User: What is the target, and where does the binder sit?

Advisor: It is a tetratricopeptide repeat protein from the TACK group of archaea. The site spans several helices and their connecting loops, mixing hydrophobic patches with charged residues.

User: The target sequence is MSESIELLLKNAQILLNLGNPKEALVLYEKVLFQEPTHKEALLKKGHVLGKLGKYENTIDCYDAVIQQDSGNLLAYLNKGLAHHYVGECDVAIRCFDMVLDSKPNNTTALYNKASSLVKSGRFDEGLGLLSDVIQLDASFKEKAKFDVDFQHIKKLTEFKKITV

The starting minibinder, 85 residues long, is SRALRRRARALIRRYREVRENGDGEGADRELEELRQELMPVAREMEAEEEEEEEEDEDEEEEEELYLQVLRIAFAPQPVSPDDFQ

The predicted pose of the binder on its target:
Amino acid sequence: MSESIELLLKNAQILLNLGNPKEALVLYEKVLFQEPTHKEALLKKGHVLGKLGKYENTIDCYDAVIQQDSGNLLAYLNKGLAHHYVGECDVAIRCFDMVLDSKPNNTTALYNKASSLVKSGRFDEGLGLLSDVIQLDASFKEKAKFDVDFQHIKKLTEFKKITV
Amino acid sequence: SRALRRRARALIRRYREVRENGDGEGADRELEELRQELMPVAREMEAEEEEEEEEDEDEEEEEELYLQVLRIAFAPQPVSPDDFQ
């Protein structure tokens, strides 16, 4: 007899609330053993794995979500970030564009796309988006100033103006 | 300063330990606290870098340490399913 999915999910959430992500992962994996396409479990497992830097596993979780829910903007947003960290900037940008097609002013997607553009050498496009997101939310100034992916352009006049 | 660099290395080491071995209560909270502690370290390191004029191997090692601080403290994080709108 297997444990009920409702109980597994409830206990996994308790573990997340207590700050025990690796123990929560065990329970999400038990859910997925019983129901491999369970969307909530995939989303939560993918999020935990992404925070732990397990980017290939993160991408697998979100691909499984997108296969059954092709409009899931959270899955695209977090999949894009995982691709960004493994250096797959063009894939990351396409993921962020899926979010921006639906939510054009989503500041997380705008910022992450700007970072991927700069990381891949498309500086003018990236700086344009960075300027846009900082106008929407000034807190992104400091985030960009200290983002490792912007350090190679930190002395460019346009970047300095945007992050002053 | 040497004290600033020692603190940065200690915080990074603890962050990596918790991230790899954190299966106990409060691991997520500790990771966030460590990121928050590294933010002012990054700001102080940036201020010190602007004051230095010499280039040598120690400067390159300091730049690598600085980049490690930035990767932990300021790297974009995935969005929680509970927070997405």
């Amino acid at each position: 007899m297997s444990e009920s999915i409702e109980l597994l999910l409830k206990n996994a959430q308790i573990l997340l609330n207590l700050g025990n992500p690796k123990e929560a992962l065990v329970l999400y994996e038990k859910v997925l053993f019983q129901e491999p396409t369970h969307k909530e479990a995939l989303l939560k497992k993918g999020h935990v794995l992404g925070k732990l830097g397990k980017y290939e596993n993160t991408i697998d979780c979100y691909d499984a979500v997108i296969q059954q829910d092709s409009g899931n903007l959270l899955a695209y947003l977090n999949k894009g970030l995982a691709h960004h960290y493994v250096g797959e900037c063009d894939v990351a940008i396409r993921c962020f564009d899926m979010v921006l097609d639906s939510k054009p002013n989503n500041t997380t997607a705008l910022y992450n796309k700007a970072s991927s553009l700069v990381k891949s050498g498309r500086f003018d496009e990236g700086l344009g988006l960075l300027s846009d997101v900082i106008q929407l939310d000034a807190s992104f100034k400091e985030k960009a100033k200290f983002d490792v992916d912007f350090q190679h352009i930190k002395k460019l006049t346009e970047f300095k103006k945007i992050t002053v | 300063s040497r004290a600033l660099r020692r603190r940065a290395r200690a915080l990074i080491r603890r962050y990596r330990e918790v991230r790899e071995n954190g299966d106990g209560e409060g691991a997520d909270r500790e990771l966030e606290e460590l990121r928050q502690e590294l933010m002012p370290v990054a700001r102080e390191m940036e201020a010190e870098e602007e004051e230095e004029e010499e280039e040598d191997e120690d400067e390159e090692e300091e730049e690598e340490l600085y980049l490690q601080v930035l990767r932990i403290a300021f790297a974009p994080q995935p969005v929680s399913p509970d927070d997405f709108q």

How are candidates judged?

Advisor: Each is compared with the reference, the best design so far. All structures and binding outcomes are computer predictions, not measurements.

User: The first candidate changes E to P at position 25, L to Q at 70 and P to F at 78. On the target, E25 hydrogen-bonds to N20, L70 touches F146, V148 and Q151, and P78 meets H47, G50, K51 and L81. Does this weaken the interaction?

Advisor: Yes, it weakens the predicted interaction. F78 reaches further target residues, but P25 loses the hydrogen bond and Q70 puts a polar amide against hydrophobic F146 and V148. Those costs may mask a useful replacement.

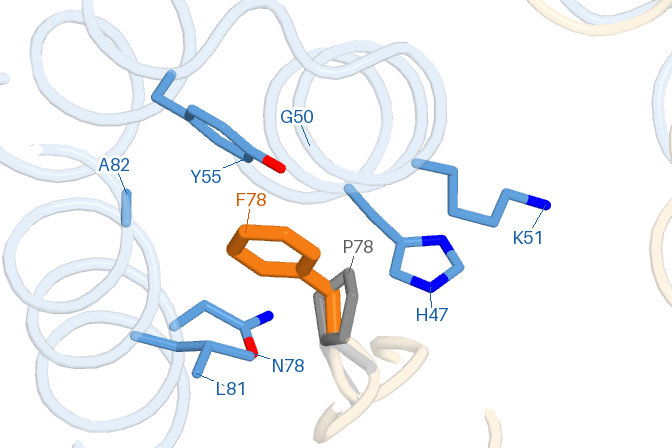
P to F at position 78, old side chain gray and new orange, with target residues including H47, Y55 and L81 in blue. Each close-up shows one of several predicted models, with close polar atoms joined by dashes; the description keeps to bonds found in a majority of the models.

User: Is complex formation favoured by P to M at position 76 and Q to W at 85? P76 contacts target L81, Y85 and Y111, while Q85's backbone bonds to K103.

Advisor: Predicted formation is about unchanged, so the reference stays. M76 adds target H84, N112 and S115, and W85 keeps the backbone bond. Extra contact alone apparently guarantees nothing.

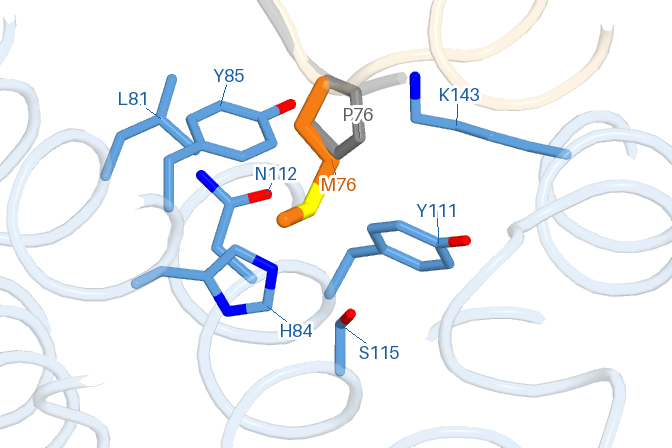
P to M at position 76, with target L81, H84 and Y111.

User: Give a verdict on E to R at position 17, G to A at 22 and L to Q at 70. E17 has no lasting contact, G22 grazes target P21 and K22, and L70 covers the F146 patch.

Advisor: Looser, as modelled. R17 stays free and A22 reaches target L52. Both candidates carrying Q70 lose despite its hydrogen bond to F146's backbone, suggesting this patch prefers a nonpolar partner.

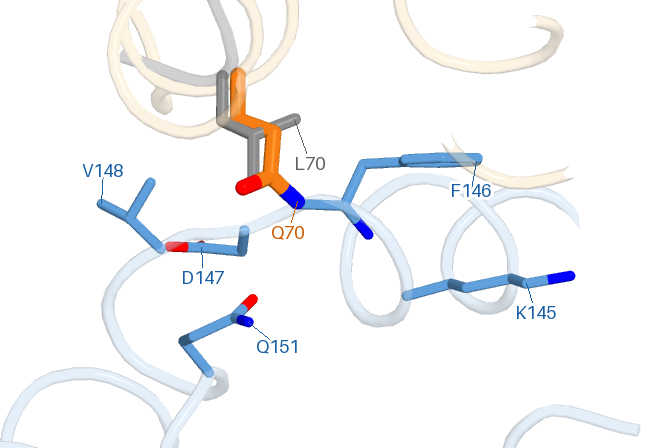
L to Q at position 70, with target F146, V148 and Q151.

User: What's the likely effect of D to P at position 28 and Q to D at 77? D28 has a backbone bond to target G19 and a salt bridge to K51; Q77 brushes L81.

Advisor: Likely a loss in predicted binding. D77 remains peripheral, while P28 loses both bonds. Proline has neither a backbone NH nor a charge, which plausibly explains the result.

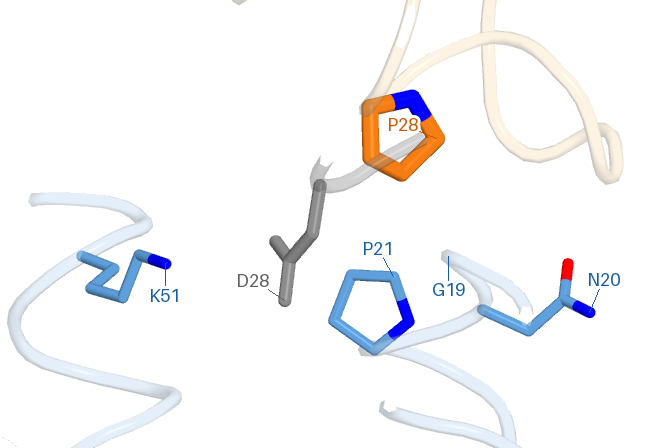
D to P at position 28, with target G19, P21 and K51.

User: Is the target predicted to be bound less tightly after R to F at position 5, R to E at 19 and F to A at 84? R5 has no steady partner, R19 bonds to target L52, and F84 rests against L73, L74 and L77.

Advisor: Yes, less tightly in the prediction. F5 is unengaged, E19 lets go, and A84 reaches only target L74. Either lost grip could be responsible.

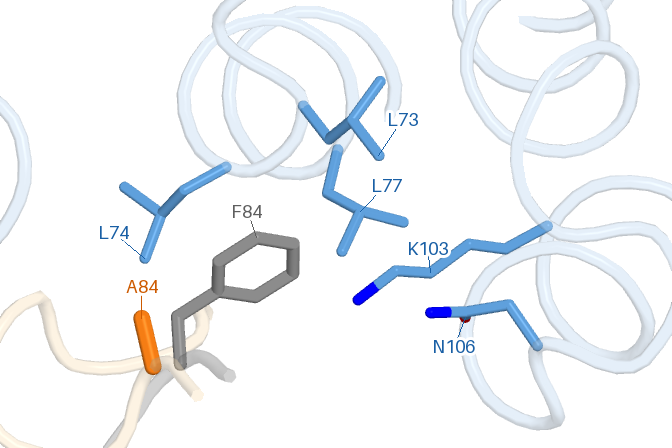
F to A at position 84, with target L73, L74 and L77.

User: Take A to E at position 42, R to K at 71 and S to F at 80. A42 skims target F146, R71 touches V148, and S80 sits against H47 with a backbone bond. Do these weaken the interaction?

Advisor: Yes, predicted binding falls sharply. No reliable pose emerges, so contacts cannot explain why.

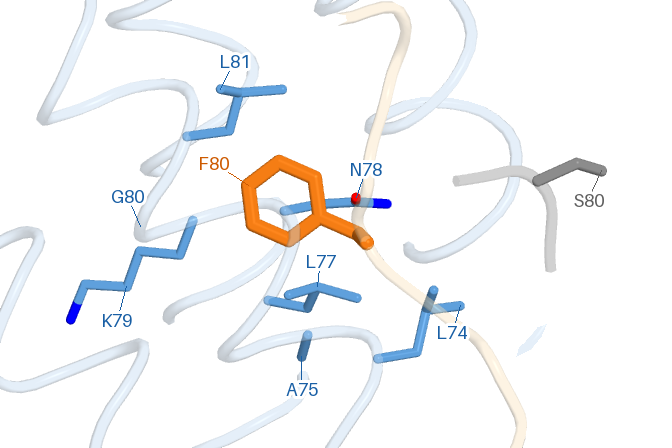
S to F at position 80, overlaid on the reference pose, with target L74, L77 and N78.

User: Is complex formation favoured or disfavoured by G to A at position 22 and E to D at 46? G22 scarcely meets the target, and E46 lies against its F146.

Advisor: Favoured, by prediction, and this becomes the reference. A22 touches target L52 and gains a backbone bond to K22, while D46 keeps F146 and adds a salt bridge to K145. Either replacement may supply the gain.

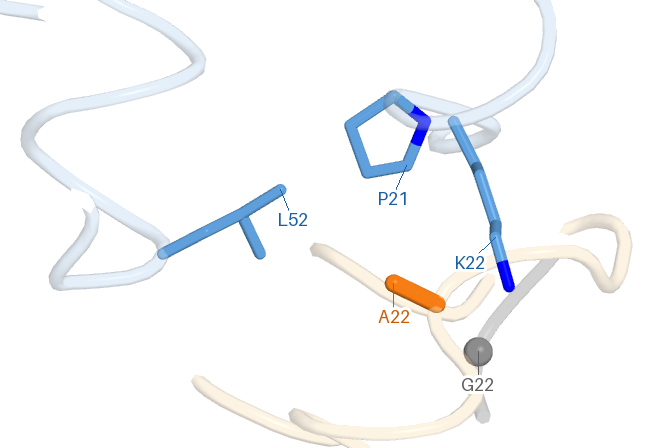
G to A at position 22, with target P21, K22 and L52.

User: Tighter, looser or the same with D to E at position 23 and V to Y at 79? D23 touches target K22; V79 nestles against L74 and L77 and bonds to N78.

Advisor: Looser, as computed. E23 of the binder makes little contact. Y79 trades the target leucines for T108 and N112, and neighbouring binder prolines lose contacts, so the ring may be too bulky.

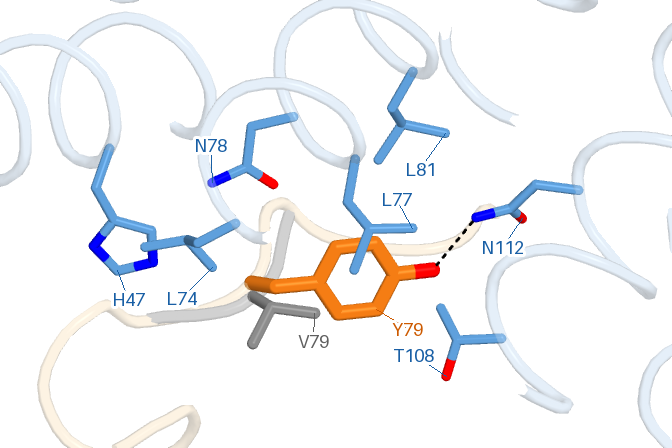
V to Y at position 79, with target L74, L77, T108 and N112.

User: What should follow from R to E at position 19, D to S at 23 and F to L at 84? R19 bonds to the backbone of target K51 and L52, D23 meets K22, and F84 covers the leucine patch.

Advisor: A large loss in binding is predicted. L84 still reaches the leucines, but S23 only grazes target N20 and E19 disengages. Glutamate cannot donate arginine's hydrogen bonds to backbone carbonyls, which probably contributes.

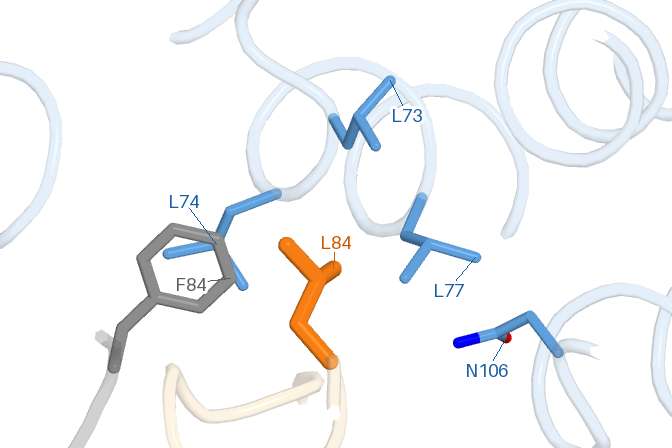
F to L at position 84, the old binder overlaid on the new pose, with target L73, L74 and L77.

User: Is the target expected to be held less tightly after D to N at position 28 and P to D at 81? D28 pairs with target K51, and P81 fits against L43, K44, H47 and L74.

Advisor: Yes, a weaker hold is predicted. N28 keeps its backbone bond but loses the salt bridge. D81 gives up proline's packing and pairs with target K44 in place of binder D82, seemingly a poor exchange.

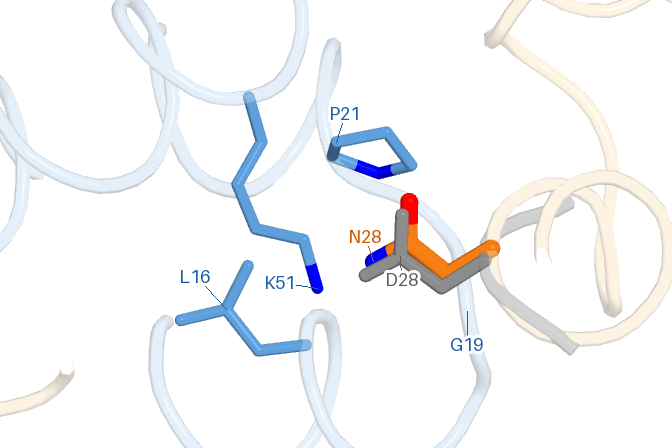
D to N at position 28, with target G19, P21 and K51.

User: Do R to I at position 71 and F to Y at 84 weaken the interaction? R71 touches target V148, and F84 the leucine patch.

Advisor: Yes, the modelled interaction weakens. I71 retains target V148, although binder L70 loses it, and Y84 no longer reaches target L77. A hydroxyl may suit that greasy patch poorly, but neither replacement is isolated.

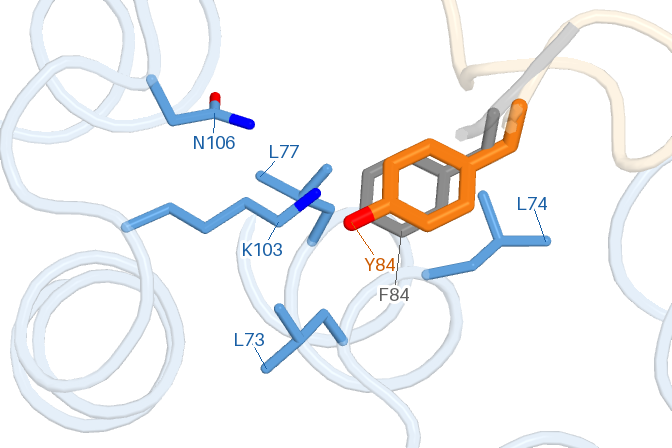
F to Y at position 84, with target L73, L74 and L77.

User: Is the complex favoured by G to Y at position 26, P to N at 78 and P to Y at 81? G26 bonds to target L18's backbone, P78 lies by H47 and L81, and P81 by L43, K44, H47 and L74.

Advisor: Strongly disfavoured in the prediction. Y26 loses the backbone bond, binder N78 loses target L81, and Y81 retains only L74. Large rings probably fit badly where glycine and proline shape the loops.

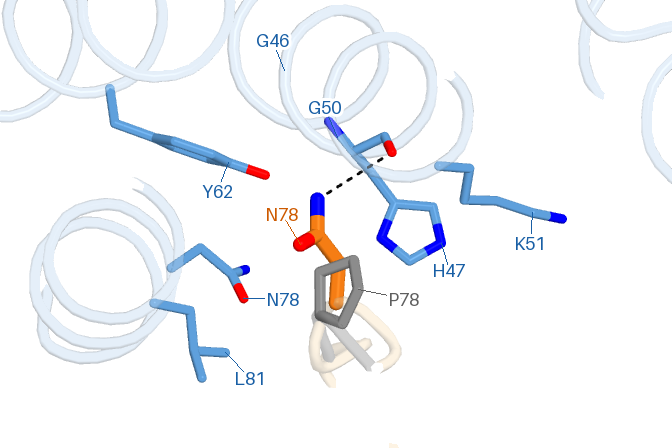
P to N at position 78, with target H47, G50 and L81.

User: What's the verdict on E to L at position 49, P to K at 76 and P to F at 78? E49 pairs with target K154, P76 contacts L81, Y85 and Y111, and P78 meets H47, G50, K51 and L81.

Advisor: Tighter, as modelled, making this the reference. L49 has no steady contact. K76 forms salt bridges with target D147 and D149 and a hydrogen bond to S115, while F78 spreads to Y55, N78, A82 and Y85. Lysine offers charge pairing that methionine could not, and the ring may fill a hollow, though their shares are unresolved.

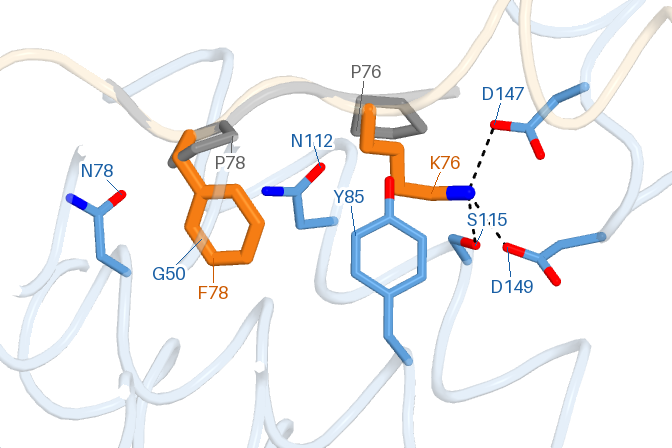
P to K at position 76 and P to F at 78, with target Y85, S115, D147 and D149.

User: What's the likely effect of L to V at position 70 and R to K at 71? Both old residues touch target V148, and L70 also meets F146 and Q151.

Advisor: Likely no real change, so neither is kept. V70 holds target F146 and V148, and K71 holds V148, apparently preserving enough packing.

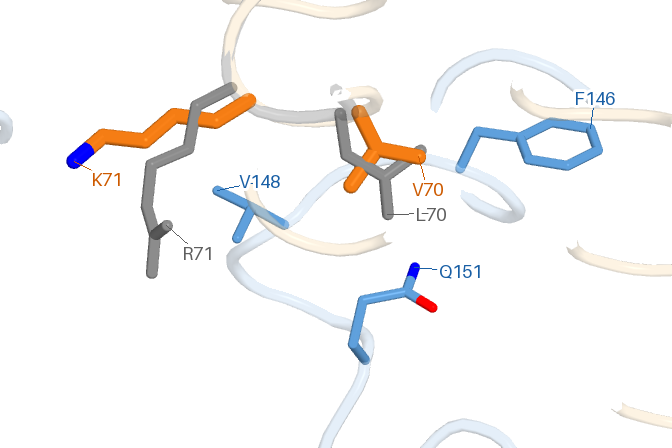
L to V at position 70 and R to K at 71, with target F146, V148 and Q151.

User: Will predicted binding be less tight after E to V at position 59, E to A at 64 and L to V at 70? Neither glutamate steadily contacts the target, while L70 covers its F146 patch.

Advisor: No, it is predicted to be about equally tight, and the reference stands. V59 and A64 stay off the interface, and V70 presumably remains hydrophobic enough.

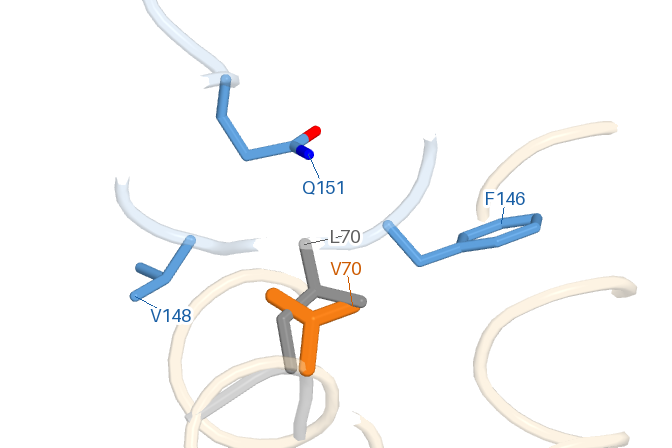
L to V at position 70, with target F146, V148 and Q151.

User: Does the interaction weaken with R to M at position 5, D to S at 23 and L to V at 70? R5 is unengaged, D23 now just brushes target K22, and L70 sits as before.

Advisor: No, the computed interaction is essentially unaffected, and nothing is carried forward. M5 stays free, S23 touches target K22, and V70 keeps F146 and V148. This hints that S23 is not the main cause of the earlier large loss.

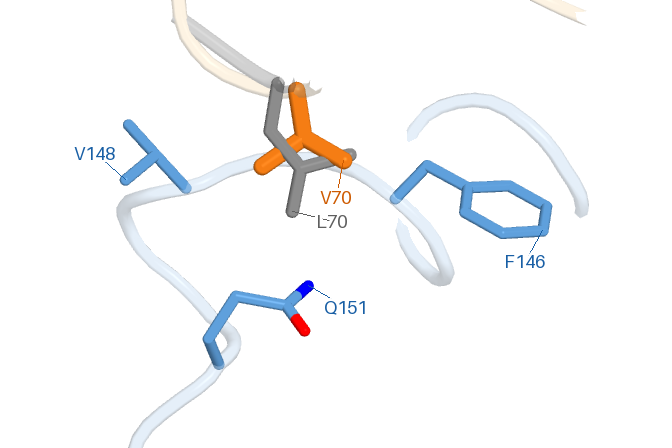
L to V at position 70, beside target F146, V148 and Q151.

User: Which design is best overall?

Advisor: The one carrying A22, D46, L49, K76 and F78, predicted to bind far better than the start, with a confidently modelled interface. Its sequence is SRALRRRARALIRRYREVRENADGEGADRELEELRQELMPVAREMDAELEEEEEEDEDEEEEEELYLQVLRIAFAKQFVSPDDFQ

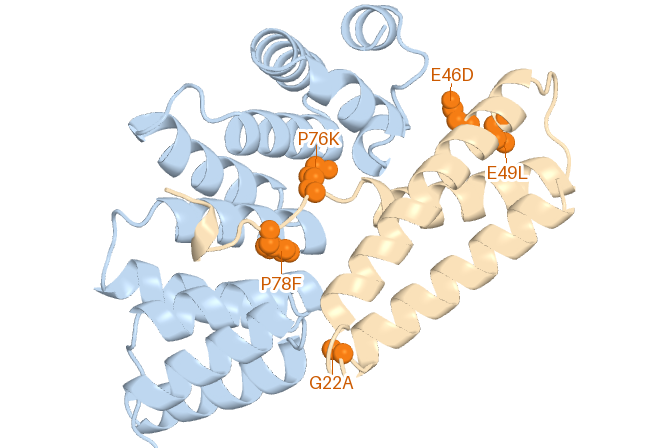
The final complex, target pale blue and binder pale orange, with side chains that differ from the start as orange spheres.

User: What does this target want from a binder?

Advisor: Replacements come in groups here, so individual roles are inferred. In the binder's tail, the predictions favour lysine at 76 reaching target D147 and D149, phenylalanine at 78, compact V79, S80 and P81, and phenylalanine at 84 against the target leucines. At binder position 70, leucine or valine suits target F146 and V148, with D46 nearby pairing with target K145. At the other end, they favour binder R19 and A22 against target L52, G26 for backbone bonding, and D28 opposite target K51.

They disfavour candidates with glutamate at 19, glutamine at 70, no charge at 28, bulky rings at 26 or 79 to 81, aspartate at 81, or a smaller or more polar side chain at 84.